# Side-chain swaps in a minibinder against a Burkholderia transcriptional regulator

The binder covered a largely helical surface of a transcriptional regulator from the Burkholderia cepacia complex, where nonpolar side chains lay among charged ones and stretches of loop.

Target sequence: MGKGIRSEQEQLDQMCTAEMDRELAELPQQELLRLAMKELNLTREGIAARIHAPLRSLNKWLLPANSADFRPMPDLGKAFVRDIIQWNRKS

Starting minibinder, 88 residues: MSKKSEKEEVEEFLRRLVKEKFEEFLEQLRESDMSLDDYSDENLVENAVSYIRMQLARNPELFGALSDEEIERVLRKAARKVLKEVRQ

Co-folded model of the target and the binder:
Amino acid sequence: MGKGIRSEQEQLDQMCTAEMDRELAELPQQELLRLAMKELNLTREGIAARIHAPLRSLNKWLLPANSADFRPMPDLGKAFVRDIIQWNRKS
Amino acid sequence: MSKKSEKEEVEEFLRRLVKEKFEEFLEQLRESDMSLDDYSDENLVENAVSYIRMQLARNPELFGALSDEEIERVLRKAARKVLKEVRQ
């Protein structure tokens, strides 16, 4: 079994939440996606390809929150976009 | 530290990580009334592998017991297993 599951889970949780940019964590998902497109110089199609999502899903994620067709982005997807932005800033 | 158990421990950790994060991802897609049919199986697997590899890159020392090829193989196998269970 090696190391304790609690220790591995604690370390993993710290990896996922530690050093999170507060600015990125507070952005609504539409603004987060637009920021990613701007900083990485990507089109909608480009960011959809980068995160392995269908363009149709991305377009729904970009809709205003009060739109009937708006859909919330999965937490893992938002975290992935934040990580992409952060890695781009560190380079 | 155990020699062969370290490699096996890392593989087991990766399988648990994929299962936890990818199941949550797929469930949130379903809950948001997004059709999983809009995603190909390859899209879903590549999403899981790409994100998790980026997370691993934050702490490369923790996974040095495995080569990049071994890591990718473990992640893909785990992701496909999760997807198969979710799709029935």
């Amino acid at each position: 079994m090696g190391k304790g599951i609690r220790s591995e889970q604690e370390q993993l949780d710290q990896m996922c939440t530690a050093e999170m940019d507060r600015e990125l964590a507070e952005l609504p998902q539409q603004e987060l996606l637009r920021l990613a497109m701007k900083e990485l110089n990507l089109t909608r199609e480009g960011i959809a390809a980068r995160i392995h999502a269908p363009l149709r899903s991305l377009n729904k994620w970009l809709l205003p929150a009060n739109s009937a067709d708006f859909r919330p982005m999965p937490d893992l997807g938002k975290a992935f976009v934040r990580d992409i932005i952060q890695w781009n800033r560190k380079s | 530290m155990s020699k062969k158990s370290e490699k096996e421990e890392v593989e087991e950790f990766l399988r648990r990580l994929v299962k936890e994060k990818f199941e949550e991802f797929l469930e949130q897609l379903r809950e948001s009334d997004m059709s999983l049919d809009d995603y190909s199986d390859e899209n879903l697997v590549e999403n899981a592998v790409s994100y998790i590899r980026m997370q691993l890159a934050r702490n490369p020392e923790l996974f040095g017991a495995l080569s990049d090829e071994e890591i990718e193989r473990v992640l893909r196998k785990a992701a496909r297993k999760v997807l198969k269970e979710v799709r029935q």

All structures and outcomes here were computed, and none was measured. At each step, one or more swaps were made in the incumbent, the best design so far, and the variant was compared with it.

## Step 1: R16E

Arg16, in the binder's first helix, had no steady target contact. The R16E variant's affinity was estimated to be close to the incumbent's. Glu16 also found no partner, although the pose shifted and binder Arg58 gained a salt bridge to target Asp21. The starting design stayed.

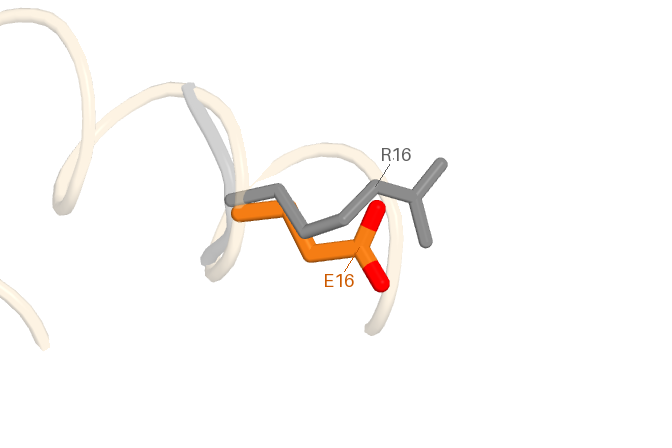
R16E with the old binder laid onto the new pose, old side chain gray and new orange; target residues, blue in the close-ups, are too distant to appear here. The close-ups each come from a single predicted structure, whose polar contacts are dashed; the text follows the consensus of the predictions, so the two can differ.

## Step 2: L29M

Binder Leu29, in the first helix, packed on target Pro74. Here L29M raised predicted binding and was carried forward. Met29 kept the proline contact and also reached target Trp61, probably because its longer, unbranched side chain could span both rings.

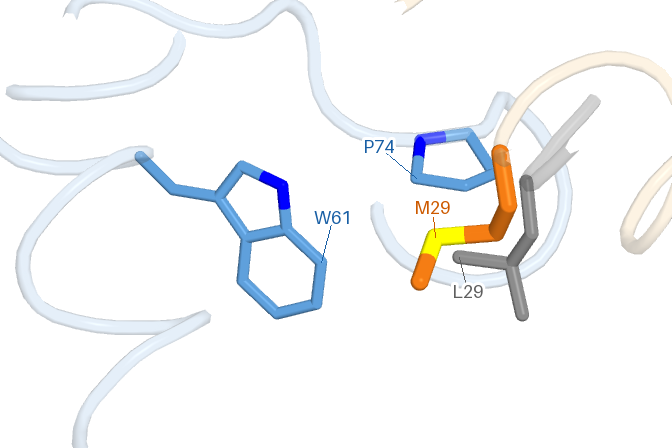
L29M with target Trp61 and Pro74.

## Step 3: D38Q and R58F

Binder Asp38, in the loop between the helices, packed on target Pro54 and formed a salt bridge with Arg56. Binder Arg58, in the second helix, paired with target Asp83 and hydrogen-bonded to Gln86. The variant was predicted to bind far less strongly and was dropped. It could not be placed reliably on the target. Both swaps removed a charge partner, but their effects could not be separated.

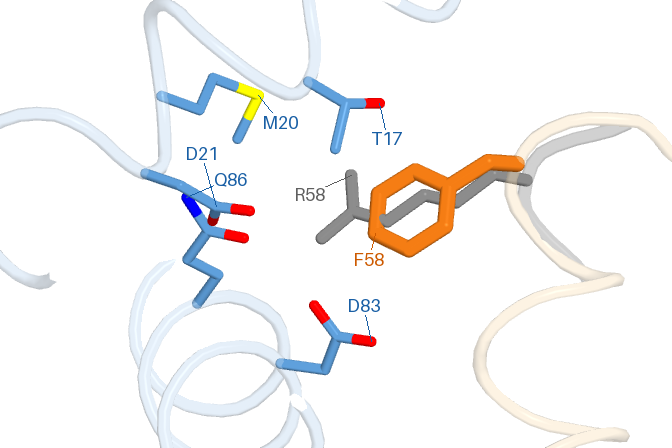
R58F laid onto the earlier pose, with target Thr17, Met20, Asp21, Asp83 and Gln86.

## Step 4: M34I and Y51E

The binder's loop residue Met34 lay against target Ser57, Lys60, Trp61 and Arg71, while its second-helix Tyr51 rested on target Leu76, Gly77 and Phe80. With these swaps, modelled binding got much worse, and the incumbent stayed. No trustworthy binding geometry emerged. Placing a carboxylate against nonpolar residues may have been costly, as may the shorter reach of isoleucine.

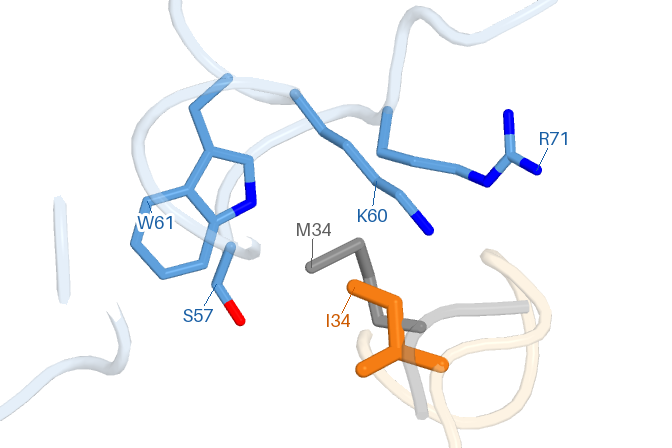
M34I laid onto the earlier pose, with target Ser57, Lys60, Trp61 and Arg71.

## Step 5: E24L

Binder Glu24, in the first helix, sat near the like charge of target Asp75. Predicted engagement of the target waned with E24L, so it was rejected. Leu24 packed on target Leu76, and binder Leu17 gained contact with target Leu12. These contacts did not explain the decline: relieving an apparent repulsion was no guarantee of improvement.

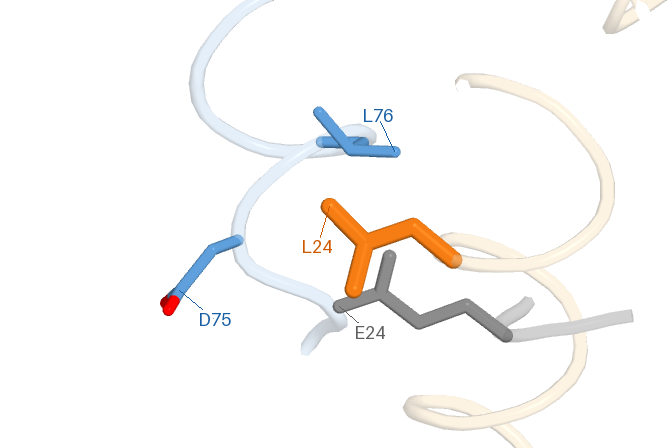
E24L with target Asp75 and Leu76.

## Step 6: D38L

Binder Asp38 still contacted target Pro54 and paired with Arg56. As a result of D38L, much of the predicted affinity was lost, and the swap was discarded. The variant's position on the target was uncertain. Leucine resembles aspartate in shape but lacks its charge, suggesting that the salt bridge, or a polar residue in this loop, mattered.

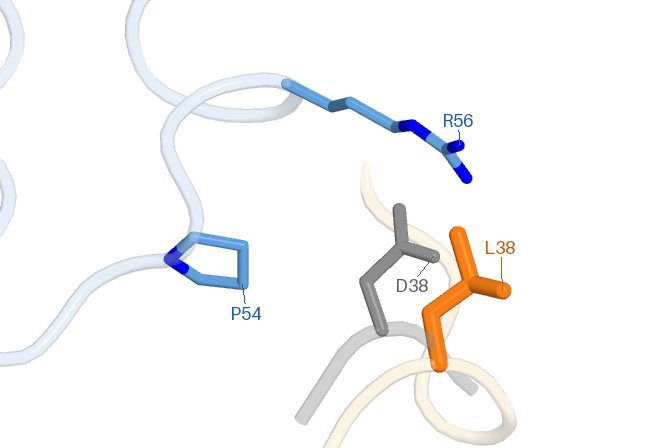
D38L laid onto the earlier pose, with target Pro54 and Arg56.

## Step 7: F25I

Binder Phe25, in the first helix, packed on target Pro74 and Leu76. The F25I variant's affinity was estimated to be far below that of the incumbent, which was retained. No dependable pose was found. Isoleucine is also hydrophobic, but it probably could not replace a broad aromatic face against these residues.

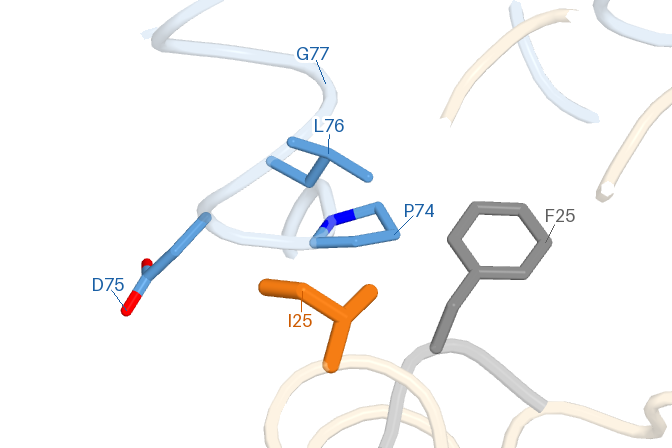
F25I with target Pro74, Asp75, Leu76 and Gly77.

## Step 8: F13L and R58E

The binder's first-helix Phe13 had no steady contact in the incumbent, while its Arg58 engaged target Asp83 and Gln86. Here the swaps sharply lowered predicted binding and were dropped. The arrangement of the complex was left in doubt. Glu58 might have been repelled by target Asp83, though F13L could also have contributed.

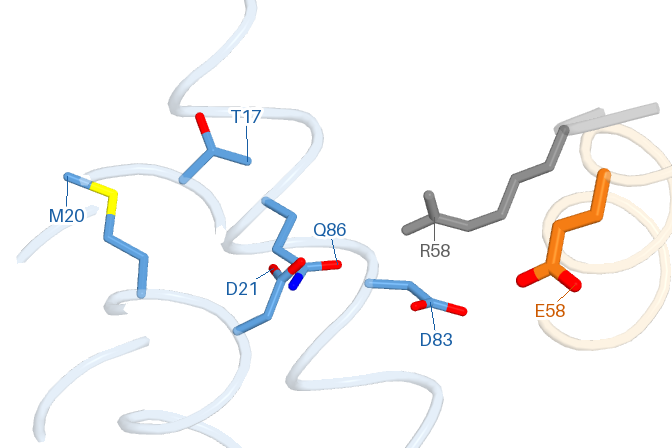
R58E with target Thr17, Met20, Asp21, Asp83 and Gln86.

## Step 9: D33S and L62V

Both binder residues lay in loops: Asp33 grazed target Arg71, and Leu62 had no lasting contact. The variant was expected to bind less strongly and was not kept. Ser33 still grazed the arginine and Val62 had no steady partner, so the contacts offered no explanation.

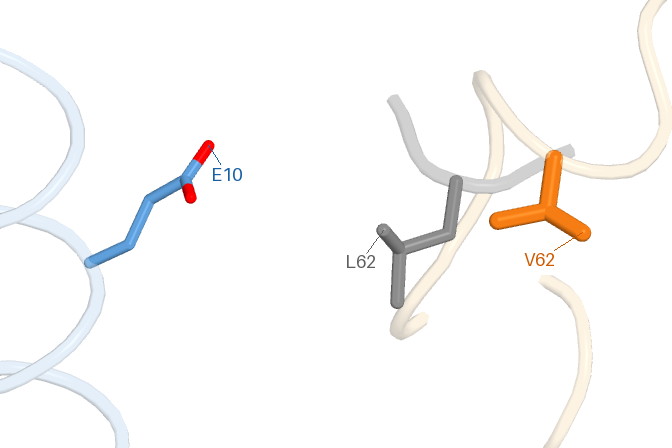
L62V with target Glu10.

## Step 10: N47F and Q55R

In the binder's second helix, Asn47 hydrogen-bonded to the backbone of target Ile51, and Gln55 only brushed target Ala79 and Asp83. With this pair, predicted binding got much better, and the variant became the incumbent.

Phe47 packed on target Leu76, Gly77 and Phe80, where glycine's lack of a side chain plausibly left room for a ring. Arg55 formed a salt bridge with target Asp83, packed on Met15 and hydrogen-bonded to that methionine's backbone. Either swap, or both, could have supplied the gain.

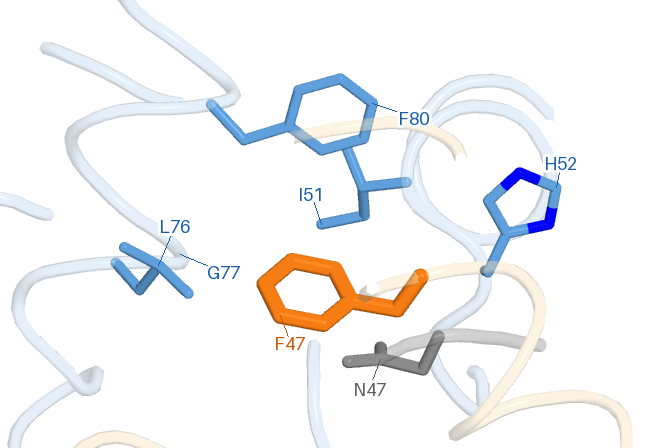
N47F with target Ile51, His52, Leu76, Gly77 and Phe80.

## Step 11: F47Y

Binder Phe47 now sat against target Leu76, Gly77 and Phe80. Modelled engagement waned steeply with F47Y, and phenylalanine stayed. Tyr47 kept the same neighbours and added a hydrogen bond to the backbone of target Gly77. That bond may not have repaid the cost of crowding a hydroxyl into a snug site and stripping away its water.

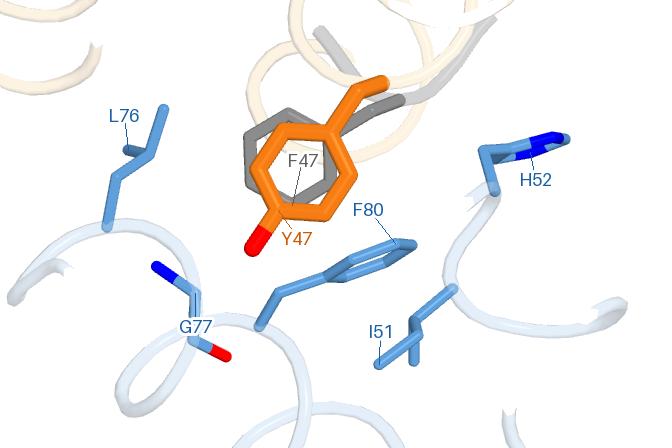
F47Y with target Ile51, His52, Leu76, Gly77 and Phe80.

## Step 12: K21R

Binder Lys21, in the first helix, packed on target Cys16 and Leu76. As a result of K21R, predicted affinity was neither gained nor lost, and the incumbent stood. Arg21 touched the same residues, suggesting that either long, basic side chain could serve.

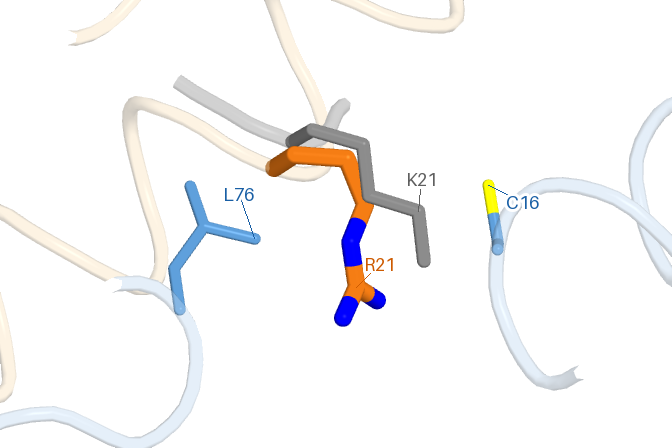
K21R with target Cys16 and Leu76.

## Step 13: R58S

Binder Arg58 bonded with target Asp83 and Gln86, packed on Trp87 and lay near the like charge of Lys90. The R58S variant's affinity was estimated to be close to the incumbent's, so it was not adopted. Ser58 merely skimmed target Trp87. Arginine thus seemed dispensable here, perhaps because binder Arg55 now also paired with target Asp83. The earlier declines with phenylalanine and glutamate could have reflected those particular residues, their companion swaps or the absence of Arg55.

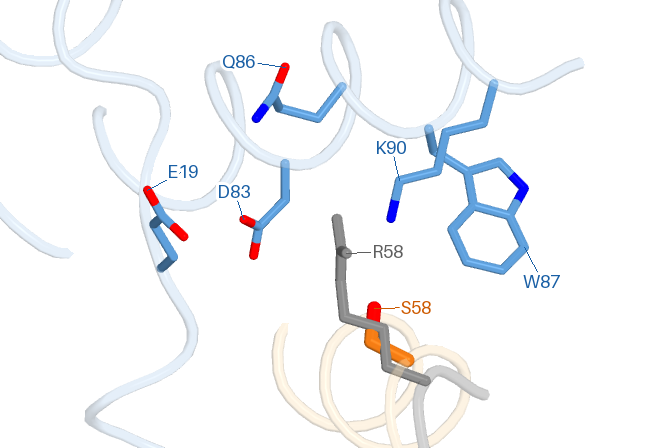
R58S with target Glu19, Asp83, Gln86, Trp87 and Lys90.

## Step 14: E24D

Binder Glu24 remained close to target Asp75. Here E24D kept predicted binding steady and was not carried forward. The shorter Asp24 had no steady target contact. Together with the leucine result, this suggested that the nearby like charge cost little and that a polar residue suited the position.

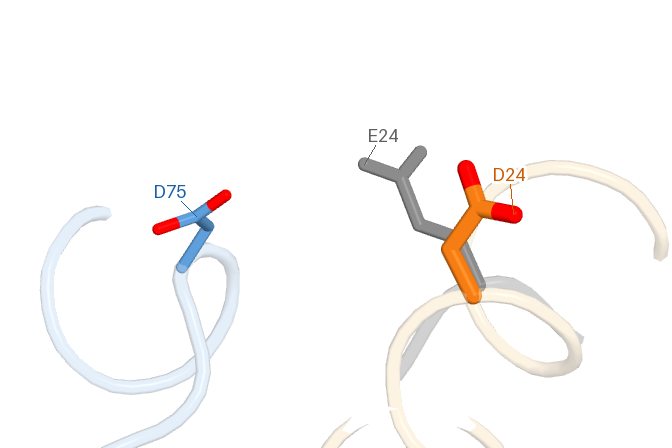
E24D with target Asp75.

## Step 15: F13W and F25L

In this incumbent, binder Phe13 packed on target Gln11, Leu12 and Met15, and binder Phe25 on target Pro74 and Leu76. The variant was predicted to bind far less strongly and was rejected. Trp13 retained only target Leu12, while Leu25 kept its partners. Nearby contacts rearranged, with binder Gln28 losing a hydrogen bond to target Asp75 and binder Met29 leaving target Pro74. This fitted a need for a ring at position 25, although the tryptophan might have been responsible.

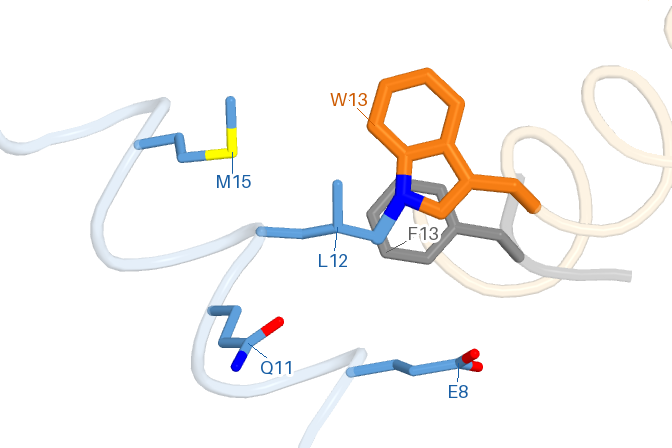
F13W with target Glu8, Gln11, Leu12 and Met15.

## Step 16: R16D and R55F

Binder Arg16 now formed a salt bridge with target Glu8, and binder Arg55 engaged target Met15 and Asp83. With these swaps, predicted binding stayed about where it was, as did the incumbent. Neither new residue made steady contact, but the pose shifted and binder Asp33 gained salt bridges to target Lys60 and Arg71. These may have compensated; in any case, Arg55 did not appear essential.

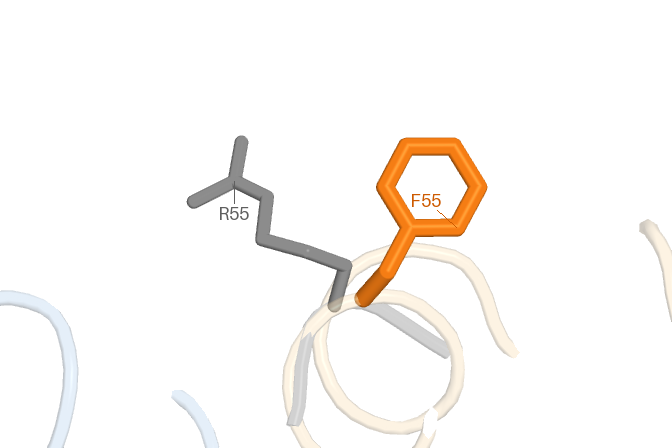
R55F with the old binder laid onto the new pose, and no target residue near enough to draw.

## Step 17: M54W and R55M

Binder Met54, in the second helix, packed on target Phe80, Asp83, Ile84 and Trp87, next to binder Arg55 and its contacts with target Met15 and Asp83. Predicted engagement waned greatly, and the pair was discarded. Trp54 touched only target Asp83, and Met55 had no steady partner. Since losing Arg55 had been tolerated once, the bulky tryptophan was the likelier cause, though it was not tested alone.

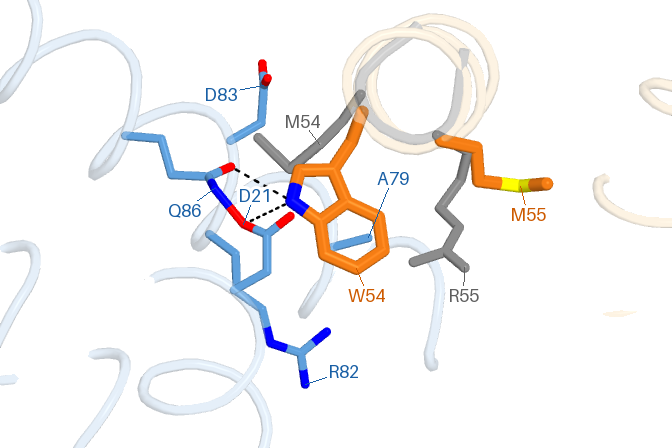
M54W and R55M with the old binder laid onto the new pose, showing target Asp21, Ala79, Arg82, Asp83 and Gln86.

## Step 18: Y51V

Binder Tyr51 packed on target Leu76, Ala79 and Phe80. As a result of Y51V, predicted affinity was gained, and the variant became the incumbent. Val51 gave up target Ala79 but kept Leu76 and Phe80. With binder Phe47 covering the same patch, a compact nonpolar residue may have fitted more easily than another ring, while avoiding the charge that glutamate had introduced.

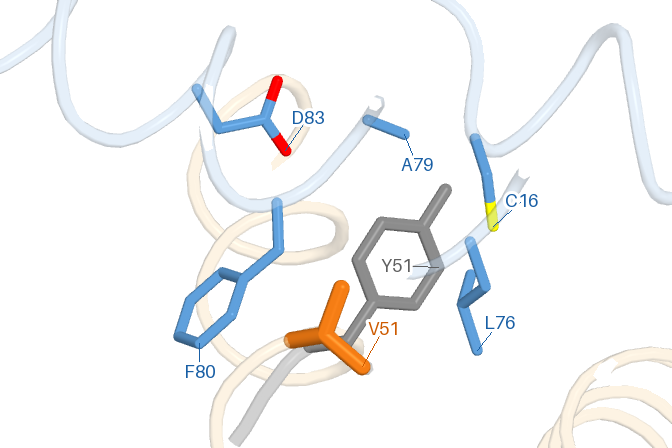
Y51V with target Cys16, Leu76, Ala79, Phe80 and Asp83.

## What the target wanted

The best design carried L29M, N47F, Y51V and Q55R. Its interface was modelled with confidence, and it was predicted to bind far better than the start.

Final sequence: MSKKSEKEEVEEFLRRLVKEKFEEFLEQMRESDMSLDDYSDENLVEFAVSVIRMRLARNPELFGALSDEEIERVLRKAARKVLKEVRQ

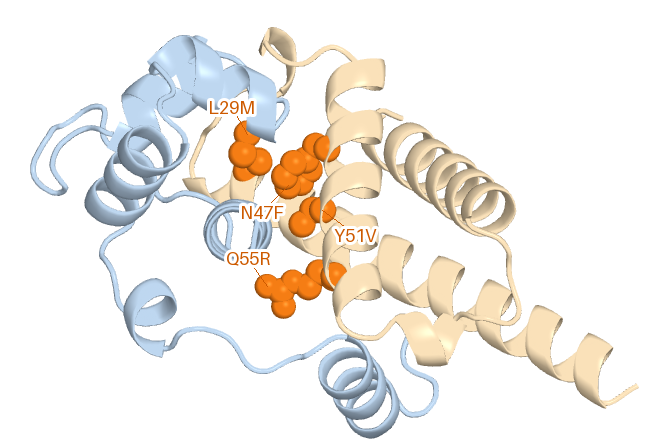
The final complex, with the target pale blue, the binder pale orange and side chains that differ from the start as orange spheres.

The predictions favored a closely fitted nonpolar centre. Binder Phe25 laid a ring on target Pro74 and Leu76, and flexible Met29 spanned target Trp61 and Pro74. Binder Phe47 and compact Val51 shared target Leu76 and Phe80, while binder Met54 reached target Phe80, Ile84 and Trp87.

Around that centre, they favored an acidic binder residue at 38, facing target Arg56, and a polar one at 24. Binder arginines at 55 and 58 complemented target Asp83, but each could be replaced in at least one variant, and positions 16 and 21 also tolerated change.

The swaps to avoid, by these predictions, were tyrosine at binder position 47, isoleucine at 25, and leucine at 24 or 38. Glutamate at 51 or 58 and tryptophan at 54 were suspect on the weaker evidence of paired swaps. Overall, the predictions favored side chains whose size and polarity matched their site over those that merely added a contact.